Client: The target is a DUF6266 family protein from an unclassified Pedobacter: MAKLPNGVLGNFYGKVGNIVGYTHKGQQCIRQASRKTTKAPTEAQLAQRARFSLVGRFLKPINQFLNSLPKKSKNAQARSSTAMAQVQRAMVEDGETPRIDYPEVVLCEGYGGIFDAELTPCPGGFSFRYTIPRWTRLMIEGIHVLVYLPEYEDWVIEEARFDGEQVAGTVILEDFMGQTSAEVFAIGKYCRGTKVTNSVYSGSVLITASTNPE

The starting nanobody, numbered sequentially along its chain, is: EVQLQASGGGLVQAGGSLRLSCAASGRTDSTEHRAWFRQAPGKEREFVTAILVADGLTSYTDSVKGRFTISRDNAKNTVYLEMNSLKPEDTAVYYCATPDTRRVRGSGRFEELVYWGQGTQVTVSS

The two are predicted to dock like this:
């Protein structure tokens, strides 16, 4: 323990770890570092803030949608809260900034949910086709198709129902220039509306804007 | 980890009825579905019916709809298959299964697991 007669001016001055020395009324005083919010954050604190911010921006446009889904139990946390934790598990820090590893993302947990997806680019968007195991297919009435657009930090959500034995459709984006990538997820809806599947990462597709308006 | 015991098969005349049972033991807290499959001689194993154990939602293949009924007794961890109006084409080995999904360890991904019971022979004579 440092001895601080008449303030820090004698033996030391300034910050040592979380201790700040100063002079008050001619006596050495020691106080804890002033409010932590007034000091420069540590490298670890900056990394945590960046992680939370990234995941927060990723989820914000769909939080209300996620919270509209049936919970696994009436006492479960809000789905937006559990999604926050799950997406943080999908973070990768292999460079200067963290990024989301979309194949590792889980947006919601439910029952079953292994869907084989075919995503095919088309002018202005993409088409999709899902193949679902028969034992699940006969129990669900449709799929929420969730499309994340990293360049715009926004989502498009499509409701798709069975057409025969398959769920198929097309997502057309509003006007954009050049190319943009899309990360696609699916959530199955069980009949009766009381259950959903686990979310499924369906893949990534590169979308090229239509050069000729139709 | 999950053990499935199927029973109740036998020989029956066309138009008759049988009731199959599938008792589950072991780790049943992660299995959400119970299913029946069947395999006729010289054919591939095919889906017959399934039940979502938590709320009783059921599904049936078309050829058994209206004739077969799957049900559950959650207290005994058992599902039943009531088979009525049996036809010779229902002759097969019937398998109880628990198709499930499990999180890949240390990952956000899921994989399909299927645990199979031993089969029980159903023979429909005509």

Consultant: Every structure and binding effect I describe comes from a prediction model, not a laboratory measurement.

Client: Is predicted binding lower or higher after the binder's CDR3 edits R103I and G108R?

Consultant: Lower. Isoleucine gives up R103's salt bridge to target E109 and hydrogen bond to target Q86. The new R108 picks up Q86, but sits near the target's similarly charged R89, so it probably compensates only partly. The starting design remains the reference.

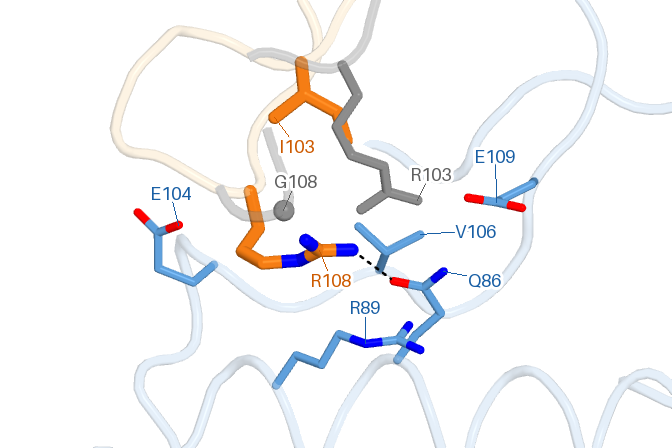
R103I and G108R near target Q86, R89, E104 and E109, with old side chains gray, new ones orange and target residues blue. The close-ups each come from a single predicted structure, whose polar contacts are dashed; the text follows the consensus of the predictions, so the two can differ.

Client: Does the variant with L52V and S59A, in CDR2, retain less predicted affinity than the reference?

Consultant: Yes, it retains less. A59 still meets target L138, but V52 trades the target's Y111 and Y190 for M139, and binder L57 also loses Y190. Valine may be too short to reach those rings.

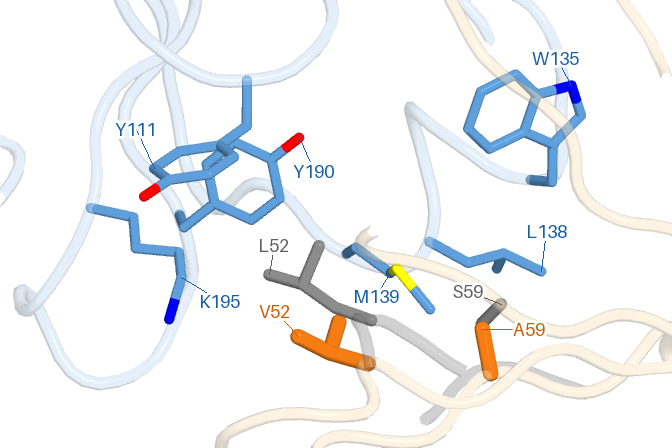
L52V and S59A with target Y111, L138, M139 and Y190.

Client: Is modelled binding better after G56I in CDR2 and R109Q in CDR3, or not?

Consultant: No, it's worse. Glutamine replaces a salt bridge to target E104 with a hydrogen bond to the backbone of target P103, while I56 finds no lasting partner. Losing either the charge or glycine's flexibility could be responsible.

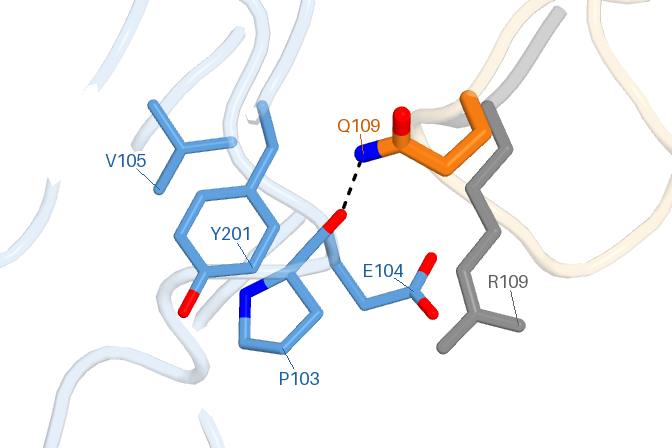
R109Q beside target P103 and E104.

Client: Would L57F in CDR2, with R109K, make the binder better?

Consultant: Probably not; it looks much worse. Phenylalanine keeps the target's M139 and C191 but loses Y190 and R192, and lysine fails to keep the bridge to target E104. The binder moves, and its R103 loses both polar bonds. Even edits that preserve chemical class can spoil a fit.

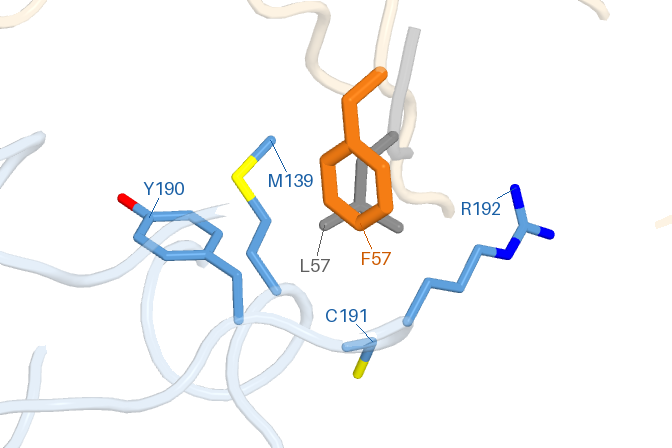
L57F with target M139, Y190, C191 and R192.

Client: What is the expected affinity change for A50Y, in CDR2?

Consultant: A large decrease. Alanine just grazes target W135 and M139, and with tyrosine the model cannot place the binder reliably. I infer that there is no room for a ring, though the uncertain structure cannot confirm it.

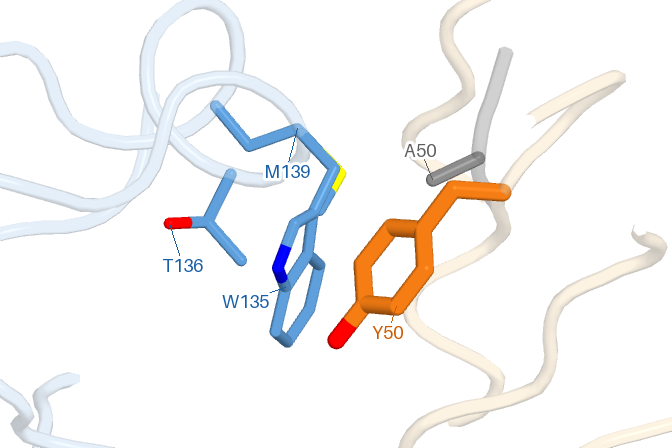
A50Y near target W135, T136 and M139.

Client: Is predicted binding lower or higher after G108R and R109P?

Consultant: Lower. The binder's 108 backbone, its R109 side chain and its neighboring S107 all lose their bonds to target E104. R108 only brushes target D116, and proline holds nothing. This stretch of CDR3 seems to lose its polar anchor.

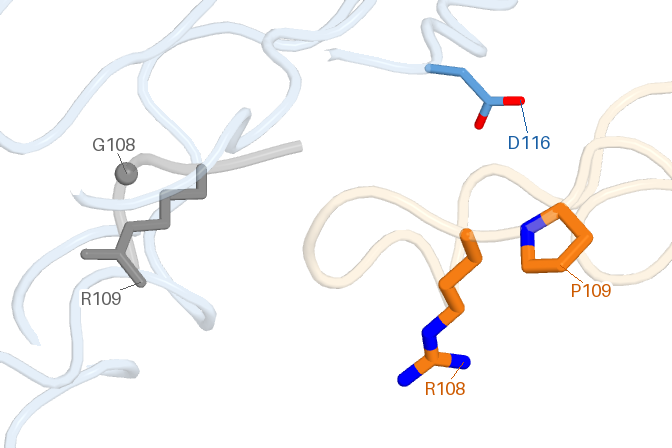
G108R and R109P near target D116, with the old binder overlaid on the new pose.

Client: Does the CDR3 variant with G108K and E112W retain less predicted affinity?

Consultant: Yes, less. Tryptophan spreads over target I114, P133 and W135, but sacrifices glutamate's hydrogen bond to W135. K108 loses the backbone bond to target E104, and binder R103 releases target Q86. The added nonpolar contact apparently does not repay those losses.

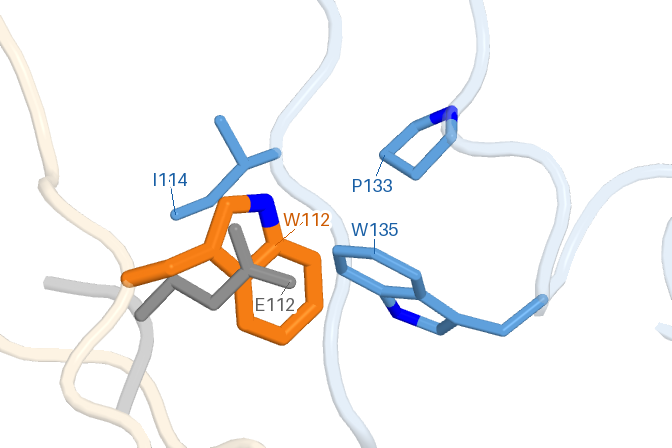
E112W with target I114, P133 and W135.

Client: Is modelled binding better after E32D in CDR1 and P99I in CDR3, or not?

Consultant: Better, yes. The shorter D32 stays against target Y111 and adds a hydrogen bond to the backbone of target G112. I99, like proline, rests on target W135, which the binder's A35 and A50 now join as it repositions. Closer enclosure of that tryptophan may help outweigh the loss of binder R103's polar bonds, though neither edit can take sole credit. Both carry forward in the new reference.

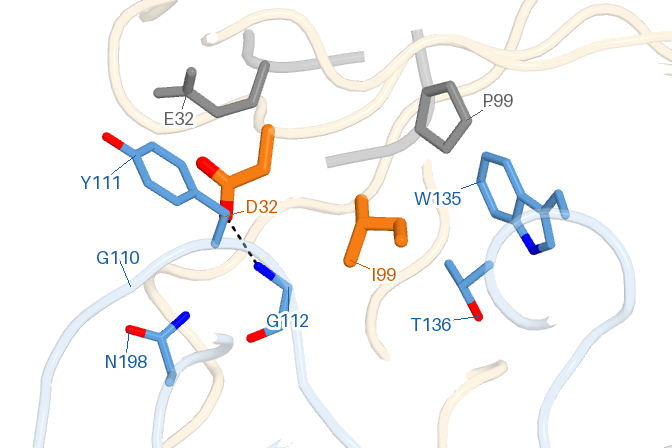
E32D and P99I with target Y111, G112 and W135.

Client: Would F110L, in CDR3, make the binder better?

Consultant: Probably not; it looks unchanged. In this reference, binder F110 lies against target F115, P133 and W135, with a backbone bond to D116. Leucine keeps all but W135, suggesting that the ring is dispensable in this arrangement. The reference keeps F110.

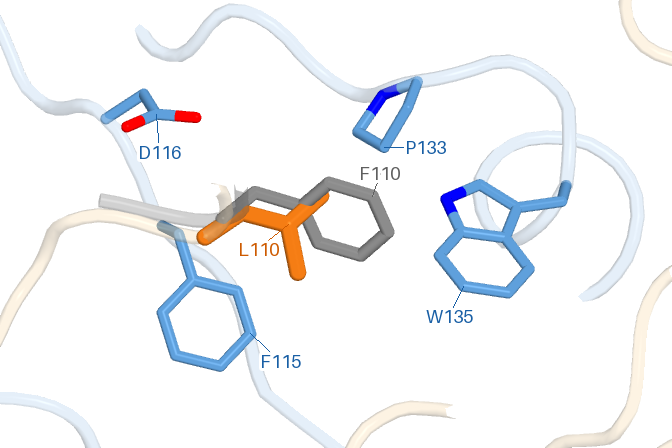
F110L with target F115, D116, P133 and W135.

Client: What is the expected affinity change for L52N?

Consultant: A large decrease. Leucine lies against target Y111 and Y190, whereas asparagine merely skims target K195. The binder shifts, and its D32 loses target Y111 and G112. A small polar amide seems a poor partner for those aromatic faces.

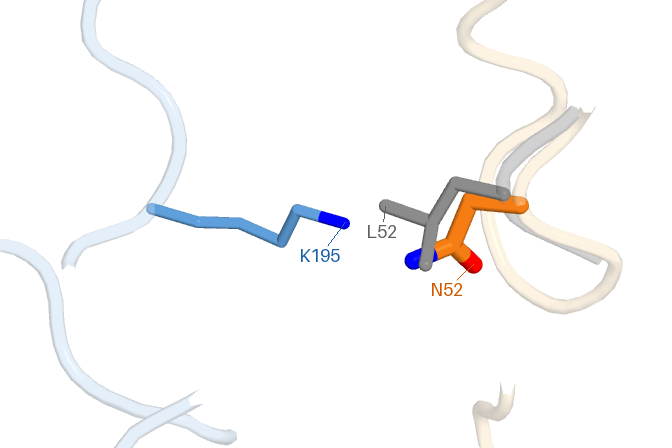
L52N near target K195, with the old binder superimposed on the new pose.

Client: Is predicted binding lower or higher after G106Y, in CDR3?

Consultant: Much lower. Glycine makes a backbone-to-backbone hydrogen bond with target P103, while tyrosine makes no consistent contact. Farther away, binder F47 and L57 lose target R134 and R192, respectively. The loop may need a turn that glycine adopts most easily.

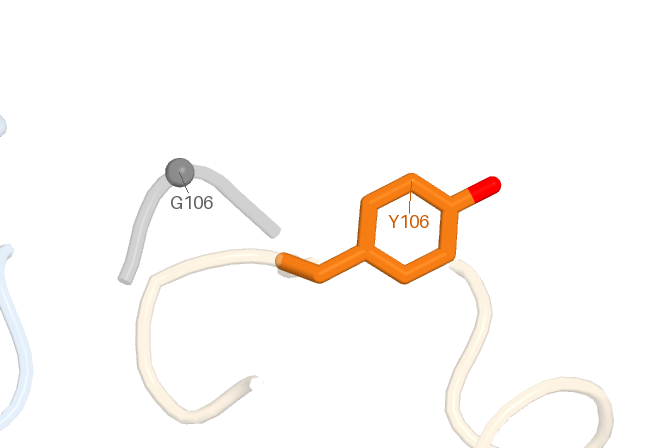
G106Y, with the old binder overlaid on the new pose and no target residue close enough to draw.

Client: Does the CDR3 variant with T101A and R109T retain less predicted affinity?

Consultant: Yes, it retains less. Alanine loses threonine's contact with target G112, and T109 gives up the salt bridge that arginine makes, in this reference, to target D116. Both replacements are shorter and probably fall out of reach. New contacts with target I114 do not appear to compensate.

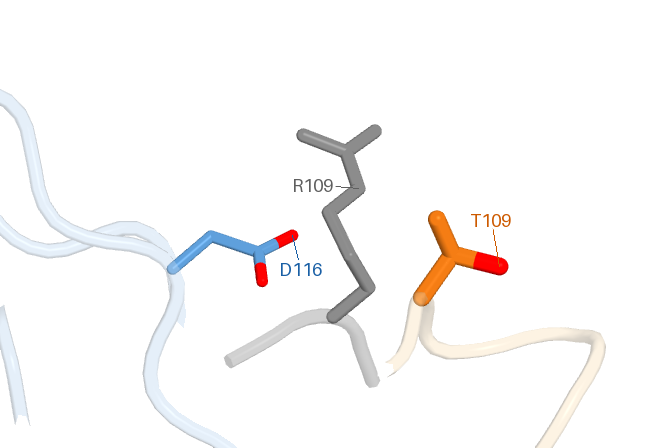
R109T near target D116.

Client: Is modelled binding better after S59V and G108H, or not?

Consultant: No, it's worse. Valine adds target M139 to serine's contact with L138, but histidine loses glycine's backbone bond to target D116, and binder F110 leaves target F115. Crowding at 59 or a distorted CDR3 could explain it; the pair cannot tell us which.

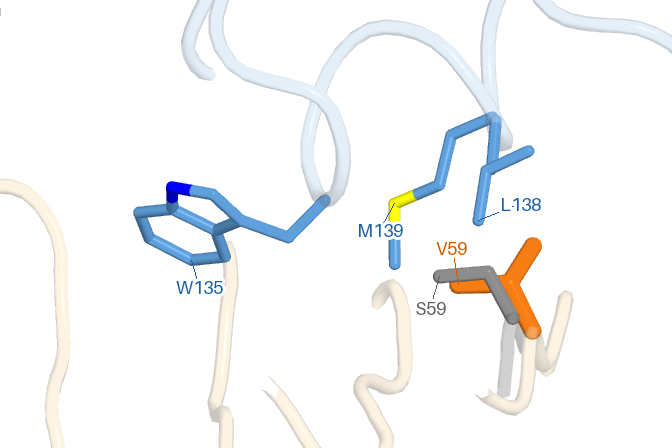
S59V with target W135, L138 and M139.

Client: Would D55W in CDR2, with G106K, make the binder better?

Consultant: Probably not; it looks far worse. W55 gains target Y190 but loses the backbone bond to target R192, and removes a negative charge beside target K195. K106 swaps the backbone bond with target P103 for a salt bridge to E104. That again fits a need for glycine at 106, although W55 may contribute.

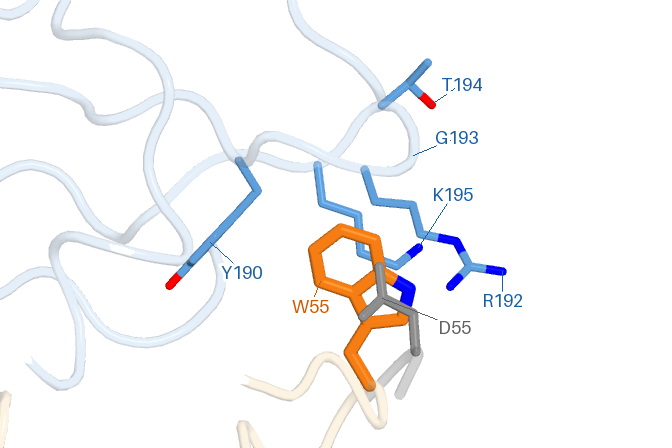
D55W with target Y190, R192 and K195.

Client: What is the expected affinity change for L57M with F110W?

Consultant: A decrease. Methionine keeps target M139 and Y190 but lets go of R192, as does binder D55. Tryptophan moves off target F115 and W135 toward I114 and D116. Both remain hydrophobic, so shape is the likelier problem.

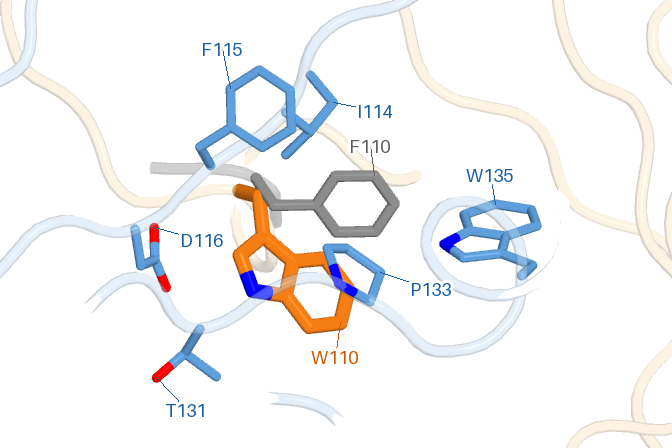
F110W with target I114, F115, D116, P133 and W135.

Client: Is predicted binding lower or higher after L52Y?

Consultant: Lower. Tyrosine keeps target Y111 but exchanges Y190 for K195. The binder settles differently, breaking the hydrogen bonds from its D32 to target G112 and its H33 to target Y190. Like valine and asparagine, tyrosine misses Y190, suggesting that leucine's size and nonpolar shape both matter.

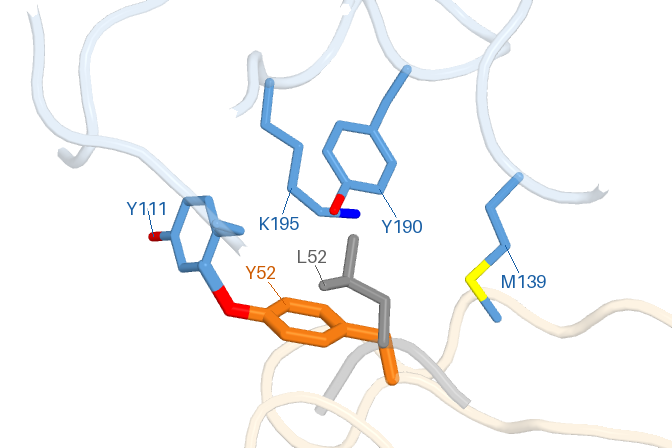
L52Y with target Y111, Y190 and K195.

Client: Does the S59L variant retain less predicted affinity?

Consultant: Yes, far less. Leucine touches target M139 as well as L138, but the binder is displaced, its A35 leaving target W135 and its framework F47 leaving target R134. As may be true of valine, extra bulk here seems to unseat the neighbors.

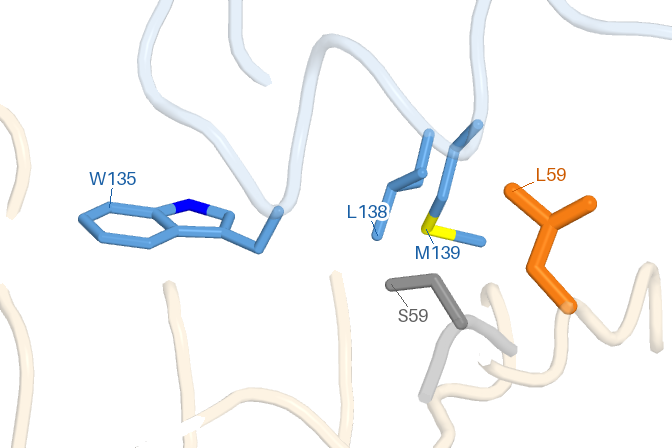
S59L with target W135, L138 and M139.

Client: Is modelled binding better after T31I, in CDR1, or not?

Consultant: Better, yes, and it becomes the reference. Neither side chain makes lasting contact with the target, so the effect is presumably indirect. As the binder reseats, its F47 gains target L138, its D55 bonds to target T194 and its R103 regains target Q86, while its H33 loses target T136 and Y190. Several of these changes also occur in poorer variants, so the contacts do not really explain the gain.

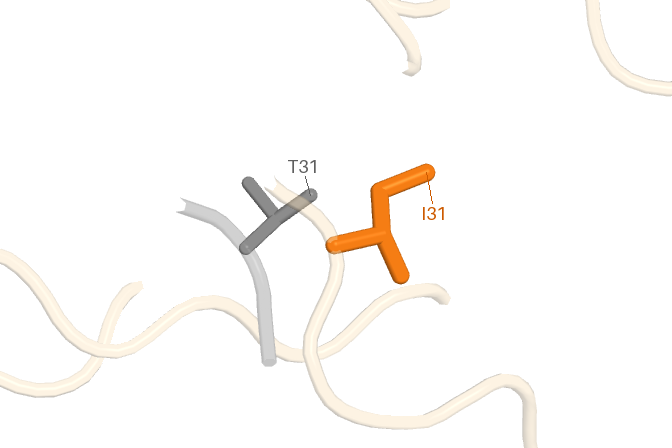
T31I, with no target residue near enough to draw.

Client: Which design is best overall, and what does this target want from a binder?

Consultant: The best carries T31I, E32D and P99I, with a confidently modelled interface and far better predicted binding than the start: EVQLQASGGGLVQAGGSLRLSCAASGRTDSIDHRAWFRQAPGKEREFVTAILVADGLTSYTDSVKGRFTISRDNAKNTVYLEMNSLKPEDTAVYYCATIDTRRVRGSGRFEELVYWGQGTQVTVSS

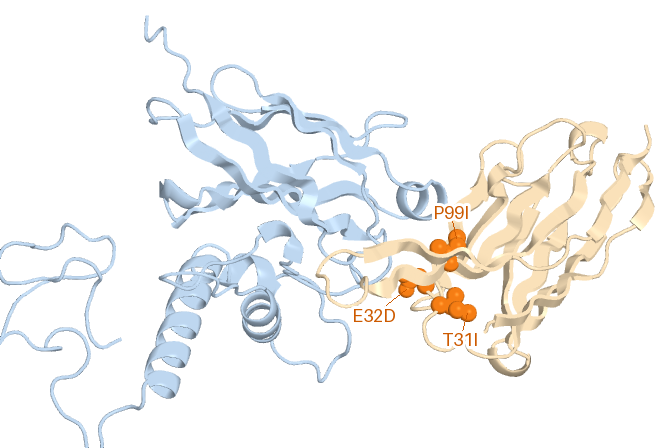
The final complex, with the target pale blue, the binder pale orange and side chains that differ from the start as orange spheres.

Consultant: The predictions favor enclosing the target's helical W135, here with binder H33, F37, F47, I99 and E112, the last also supplying a hydrogen bond. Alongside, they favor leucines at binder 52 and 57 to cover target Y111, M139 and Y190, and small residues at binder 50 and 59, near target W135 and L138.

Around that nonpolar core, they favor short polar partners: binder D32 for the backbone of target G112, and binder D55 for the target's R192, T194 and K195 loop. In CDR3, binder R103 reaches target Q86, while binder S107 and G108 hold target E104. The models favor keeping glycine at binder 106 and 108 and arginine at 109, although 108 and 109 change only in paired edits, and this loop's partners vary between poses. Binder 110 accepts phenylalanine or leucine in the pose where they are compared, and isoleucine is preferred to threonine at binder 31 for reasons that remain unclear.

The predictions argue against bulk at binder 50, 59 and 106, against shorter, polar or aromatic replacements for binder L52, and against adding side-chain contact at the expense of backbone hydrogen bonds.